The binder covered a surface of a YlxR family protein where nonpolar strand residues lay among loops, helices and the charged C-terminal tail. All structures and effects on binding described here were computed, and none was measured.

Target sequence: MGNYPASGARAESKTPWGKEPGDGAGDASRDRPERKGPVRTCVACREEAGRAELIRFVRRPDGSVVVDASGRQPGRGAYLHAAPACLELARKRRALDRALGAPVPPEVWSQIER

Starting sequence of the 77-residue minibinder: QATKTIIVMADVTEAQAKSEAARRRVVRRTARRFRRKYGRQGFRVYPMRAQVYSYRSNGRRIYRLMIFFLLVPIPGQ

Folding the sequences together gives this model.
């Protein structure tokens, strides 16, 4: 029943959701300790978030664009919040297409359901 | 028919987001709904992972559960 990917079940309980308080103030200072964990930028709102909180889209070596459920498919990646505002903005402004250097097919968008 | 992935965005309460048992219940309920929808189209539906995130909207914090499902074709469809 619970066939969750190996990494999703426990690491998030330490700090609630959204550990980055950044308000986009552009304070990229190095004064704070380096946290491990990969950080990526949402192509829509341009704010940083932990990669585990972002949908990864990948342009595979054959040129196709897919949603990368494992987070480990080879290829150029682009990241996007699952928030409605970010999804709509990325689709409307073609932010993923630009970041991946390839058109995002309509069926990729239809994979994201409510 | 080819295997494919879908992502379902489920709104959850803060209490649901903070409880593993509640998150599993949301995943199970969502999977049941999507097995009905995609089973009629010839797919088996497997939950693969779920992640919690939150974001601020209009001065309040919204919690969502991202649920990844794998859709695998049923032979003979």
């Amino acid at each position: 029943m619970g066939n969750y990917p190996a990494s999703g079940a426990r690491a998030e309980s330490k700090t609630p959701w959204g550990k980055e308080p950044g308000d986009g103030a552009g304070d990229a200072s190095r004064d704070r300790p380096e946290r491990k964990g990969p950080v990526r930028t949402c192509v829509a709102c341009r704010e940083e978030a932990g990669r585990a909180e972002l949908i990864r889209f990948v342009r595979r070596p054959d040129g196709s664009v897919v949603v990368d459920a494992s987070g480990r498919q080879p290829g150029r990646g682009a990241y996007l919040h699952a928030a409605p505002a970010c999804l709509e903005l990325a689709r409307k402004r073609r932010a993923l297409d630009r970041a991946l250097g390839a058109p995002v097919p309509p069926e990729v968008w239809s994979q994201i359901e409510r | 028919q080819a295997t494919k992935t879908i992502i379902v965005m489920a709104d959850v309460t803060e209490a649901q987001a903070k409880s593993e048992a509640a998150r599993r219940r949301v995943v199970r309920r969502t999977a049941r709904r999507f097995r009905r929808k995609y089973g009629r189209q010839g797919f088996r539906v497997y939950p693969m992972r779920a992640q919690v995130y939150s974001y601020r909207s209009n001065g309040r914090r919204i919690y969502r559960l991202m649920i990844f499902f794998l859709l695998v074709p049923i032979p003979g469809q």

In the starting model, the binder's first strand paired with the target's tail through backbone hydrogen bonds to Gln111 and Glu113. Its second and third strands lay against target residues including Glu53, Ile55, Ala69 and Ala82, while its second helix met the tail. Each mutant was made from, and compared with, the baseline, meaning the best design up to that point.

Following Met9Lys, in the first strand, the target was predicted to be bound worse than by the baseline. Methionine had rested against target Ala82 and Ile112 and shared a backbone hydrogen bond with Glu113. Lysine gave these up for contact with target Arg114, suggesting that its charged tip was poorly suited to the nonpolar site.

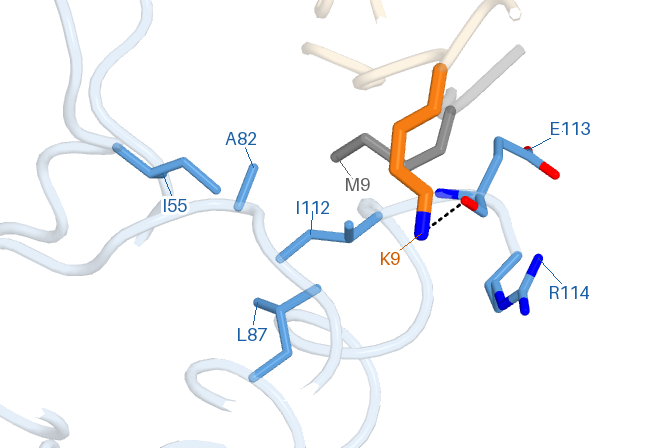
Met9Lys is shown with the old side chain in gray, the new one in orange, and target residues including Ala82, Ile112 and Arg114 in blue. Dashes in these pictures mark polar contacts in a single prediction; the discussion ignores those that don't recur across predictions.

The Met48Phe+Met66Arg mutant was modelled as a far weaker binder than the baseline. Binder Met48, in the second strand, had touched target Pro5, and Met66, in the third, had lain against target Glu53 and Ile55. The mutant could not be placed reliably on the target. A charge beside Ile55 may have been costly, but neither mutation was tested alone.

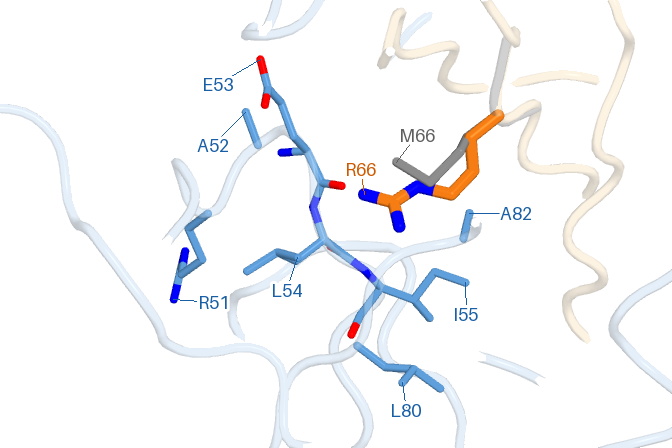
Met66Arg is laid onto the earlier design's pose, near target Glu53, Ile55 and Ala82.

When Met9Leu was set against the baseline, its predicted binding was far superior, and it became the new baseline. Leucine kept methionine's contacts with target Ala82 and Ile112 and the backbone bond to Glu113, although the binder shifted. The contacts alone did not explain the gain; a branched, less flexible side chain may have fitted the same site better.

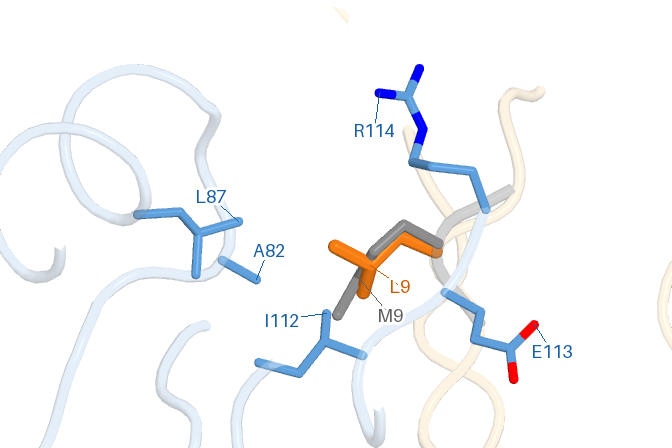
Met9Leu is shown near target Ala82, Leu87 and Ile112, with the old binder laid onto the new pose.

With Tyr53Leu+Phe68Val, computed binding came out stronger than for the baseline, and both mutations were carried forward. In the second strand, Leu53 lost tyrosine's hydrogen bond to the target Ala82 backbone, but stayed against Glu53 and Ala82 and reached the nonpolar Ile55. In the third strand, the smaller Val68 only grazed target Ala69, while binder Arg49 settled against Ala69 and Ser70. Either mutation could have supplied the benefit.

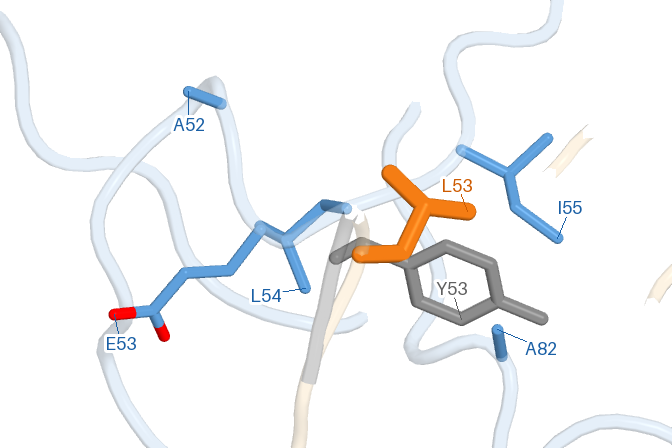
Tyr53Leu is shown beside target Glu53, Ile55 and Ala82, with the old binder superimposed on the new pose.

With Ile7Leu+Glu20Asp, predicted binding held steady, and the baseline was retained. In the first strand, leucine reproduced isoleucine's contact with target Val67 and its backbone bonds to Gln111 and Glu113, as might be expected of an isomer. Binder position 20, in the second helix, had no lasting contact with the target as either acid.

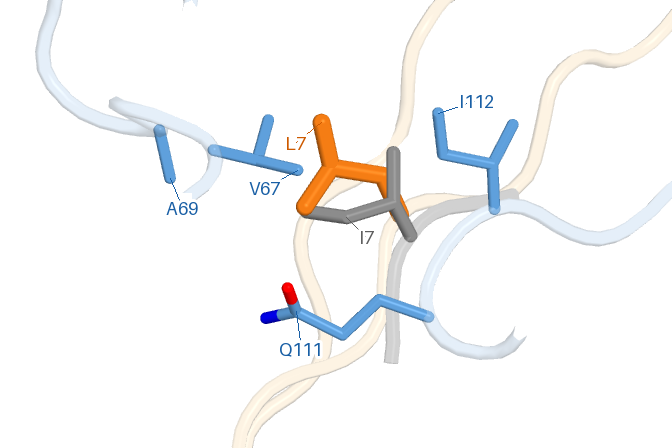
Ile7Leu is shown with target Val67, Ala69, Gln111 and Ile112.

Following Lys18Arg, the target was expected to be bound about as well as by the baseline, and the mutation was not kept. The exchange preserved a positive charge in the binder's first helix, where neither side chain engaged the target consistently.

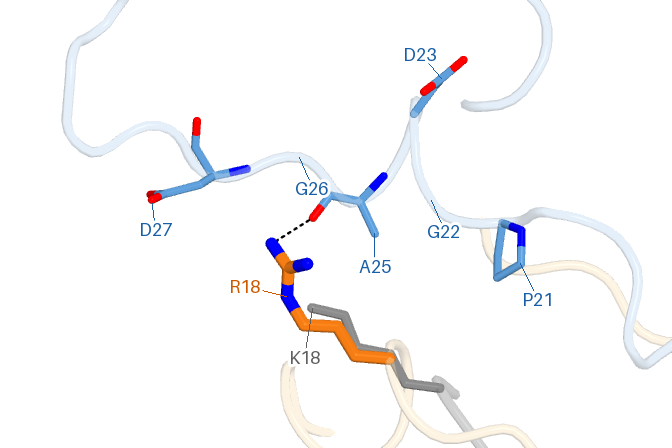
Lys18Arg is shown with target residues including Pro21, Asp23 and Asp27.

The Gln51Asn+Leu53Tyr mutant was much the same as the baseline in modelled binding and was set aside. In the second strand, Gln51 had only brushed target Ala52 and Ala69, whereas asparagine hydrogen-bonded to the Ala69 backbone. The restored tyrosine kept leucine's partners and added target Leu54, but binder Leu9 lost its backbone bond to target Glu113. Gains and losses may have cancelled.

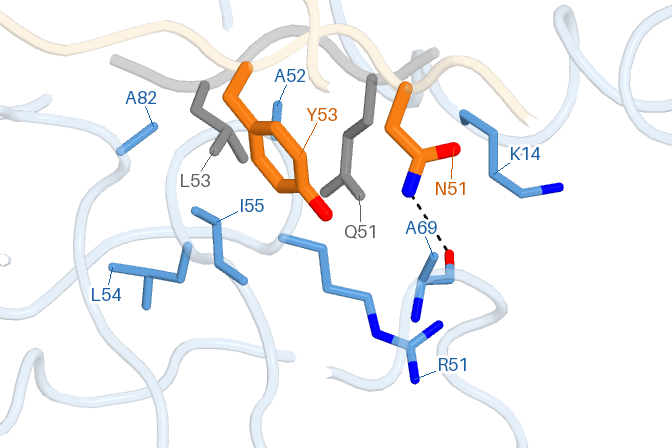
Gln51Asn+Leu53Tyr is shown among target Ala52, Leu54, Ile55, Ala69 and Ala82.

Compared with the baseline, Ala50Met+Tyr55Ile was far inferior in predicted binding and was discarded. In the second strand, Met50 reached target Trp17 and formed a backbone bond with Gly26, where alanine had made no stable contact. However, Ile55 of the binder touched only target Ala82, whereas tyrosine had spanned His81, Ala82 and Ala83, and binder Leu53 and Arg64 both lost contact with Ala82. Poorer coverage of this target loop was a plausible cause, although the mutations were not separated.

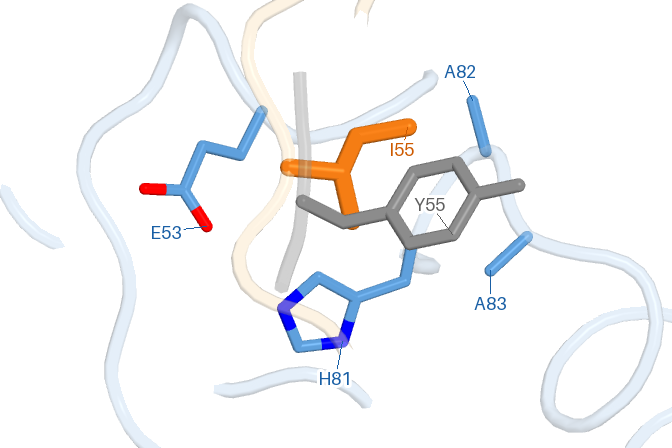
Tyr55Ile is shown near target His81, Ala82 and Ala83, with the old binder laid onto the new pose.

With Ile7Trp, computed binding came out far weaker than for the baseline, so isoleucine stayed. Tryptophan reached beyond target Val67 to Ile55, Val108 and Trp109 and hydrogen-bonded to the Val108 backbone. Yet the backbone bonds from this position to target Gln111 and Glu113 disappeared, as did that from binder Thr5 to Gln111. The bulky indole probably gained its contacts at the expense of strand pairing.

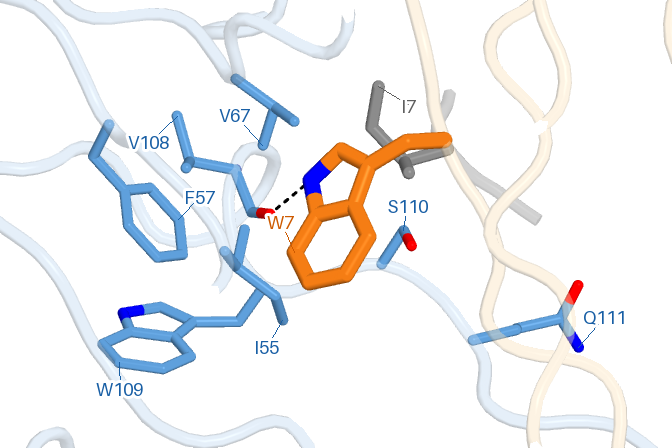
Ile7Trp is shown among target Ile55, Val67, Val108, Trp109 and Gln111.

With Arg49Glu+Leu53His, predicted binding weakened, and neither mutation was kept. In the second strand, Glu49 removed a positive charge near target Arg72 and still touched Ala69, but no longer Ser70. His53 retained target Ile55 while losing Glu53 and Ala82. Any relief of repulsion was apparently outweighed, perhaps because the more polar histidine covered this patch less well.

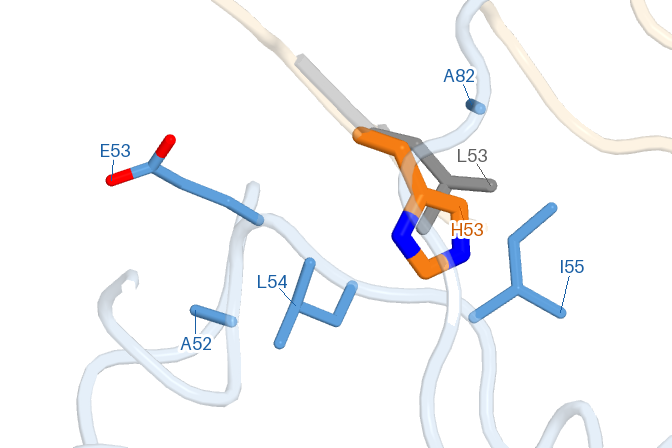
Leu53His is shown beside target Glu53, Ile55 and Ala82, with the old binder placed on the new pose.

Following Ala50Glu, the target was predicted to be bound about as well as by the baseline, which remained in place. Neither residue made persistent contact with the target, so the added charge at this second-strand position seemed to matter little.

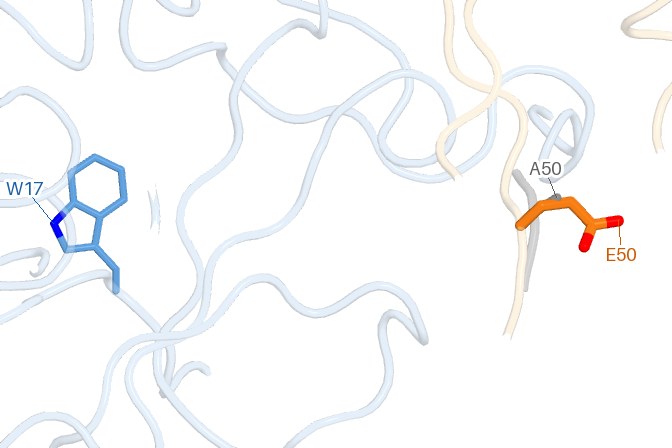
Ala50Glu is shown with target Trp17.

The Phe34Leu mutant was essentially no different from the baseline in computed binding and was not adopted. Phenylalanine, in the second helix, had leaned on target Glu113, which the smaller leucine scarcely reached. That ring contact therefore appeared dispensable.

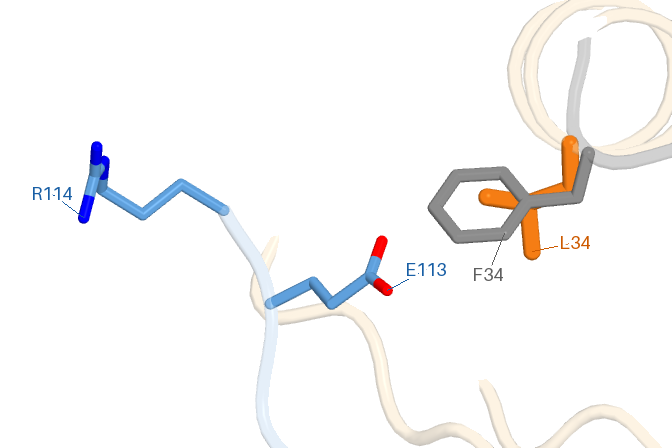
Phe34Leu is shown next to target Glu113 and Arg114.

When Leu9Arg+Met66Leu was set against the baseline, its modelled binding was far inferior, and it was rejected. Binder Leu9 had contacted target Ile55, Ala82 and Ile112 and paired with the Glu113 backbone, while Met66 had touched target Ile55 and Ala69. The binder now sat differently, and neither new residue held a contact. The result echoed Met9Lys in suggesting that a positive charge was unwelcome at position 9, though Met66Leu may have contributed.

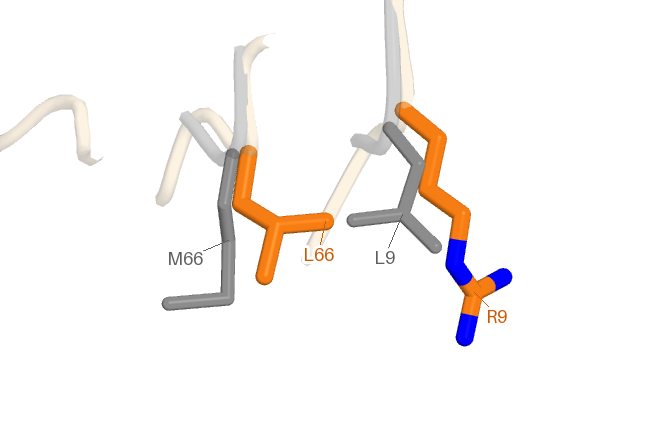
Leu9Arg+Met66Leu is shown with the old binder laid onto the new pose and no target residue close enough to draw.

With Tyr55Phe, predicted binding came out far weaker than for the baseline, and tyrosine was retained. The binder shifted, but phenylalanine lay against the same target residues, His81, Ala82 and Ala83. Only the hydroxyl had been removed, and the contacts did not reveal why it mattered so much.

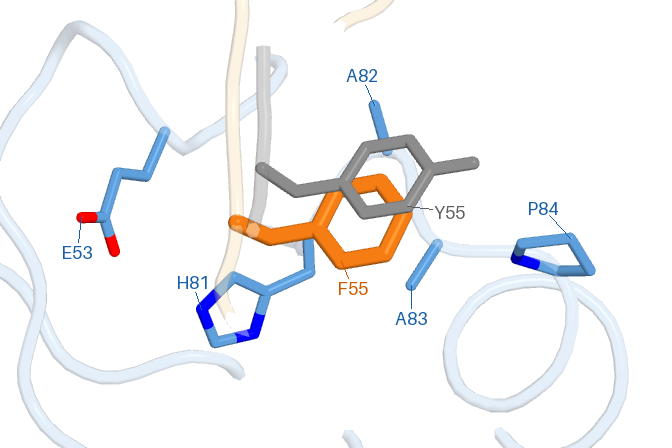
Tyr55Phe is shown with target Glu53, His81, Ala82, Ala83 and Pro84.

With Ile6Lys, modelled binding held steady, leaving the baseline unchanged. Isoleucine, in the first strand, had only skimmed target Gln111 and Glu113; lysine lay against both and formed a salt bridge with Glu113. Such a pair may gain little more than it costs to displace water and restrain a flexible side chain.

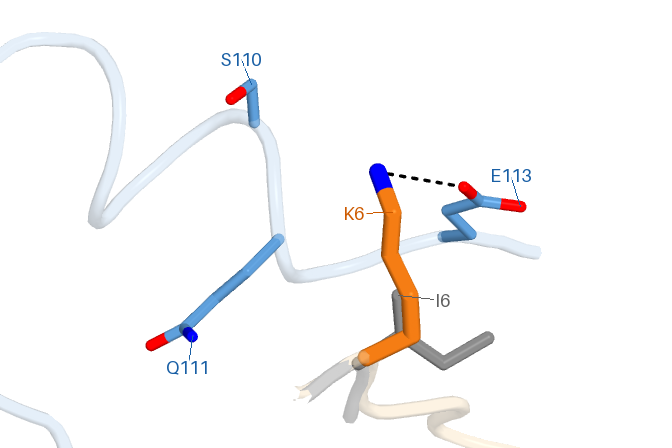
Ile6Lys is shown alongside target Ser110, Gln111 and Glu113.

Following Ile7Phe, the target was predicted to be bound better than by the baseline, and the mutation was kept. Phenylalanine retained the contact with target Val67, added one with Gln111 and, unlike tryptophan, preserved this position's backbone bonds to Gln111 and Glu113. Binder Val8 and Met66 gained contacts with target Glu113 and Val67, respectively, although binder Thr5 lost its bond to Gln111 and Leu9 drew away from target Ile55. The smaller ring seemed to add nonpolar surface while leaving the core of the strand pairing intact.

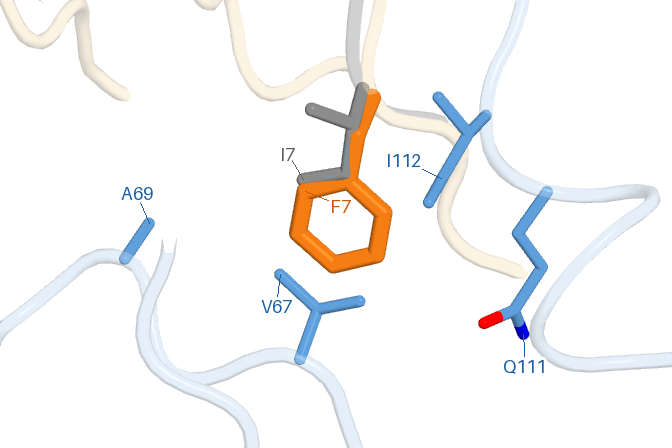
Ile7Phe is shown with target Val67, Ala69, Gln111 and Ile112.

The best design overall carried Ile7Phe+Met9Leu+Tyr53Leu+Phe68Val. Its interface was modelled with confidence, and its predicted binding was far better than that of the starting design.

Final sequence: QATKTIFVLADVTEAQAKSEAARRRVVRRTARRFRRKYGRQGFRVYPMRAQVLSYRSNGRRIYRLMIVFLLVPIPGQ

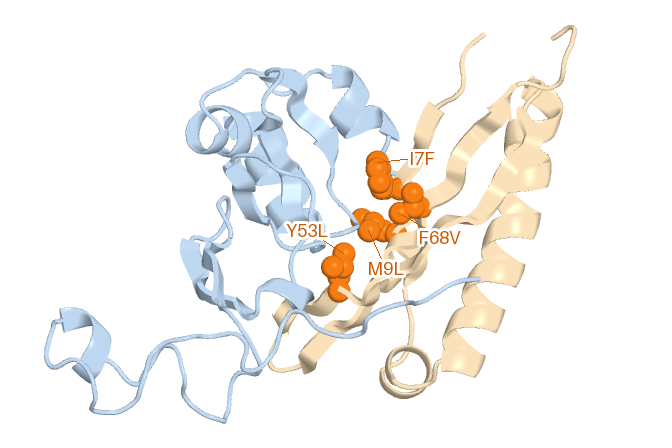
The whole final complex is shown with the target in pale blue, the binder in pale orange, and the side chains that differ from the start as orange spheres.

Taken together, the predictions favored a binder whose first strand paired with the backbone of target Gln111 and Glu113 and presented nonpolar side chains of suitable size: phenylalanine at position 7 against target Val67, and leucine at position 9 against target Ala82 and Ile112. On the other strands, they favored Tyr55, hydroxyl included, along the target loop from His81 to Ala83, and Leu53, introduced together with Val68, over target Ile55 and Ala82, although Tyr53 served comparably alongside Asn51. Binder Met66 covered target Ile55, Val67 and Ala69, but was never varied alone. Around this core, binder Lys37 and Arg61 formed salt bridges with target Glu113 and Glu53, respectively, whose value went untested.

The predictions disfavored a positive charge at binder position 9, tryptophan at position 7 and phenylalanine at position 55, as well as the double mutants that replaced Met66 or introduced Ile55 or His53 into the binder. Extra contacts were no guarantee of stronger predicted binding, especially where they came at the cost of strand pairing or coverage of the target loop.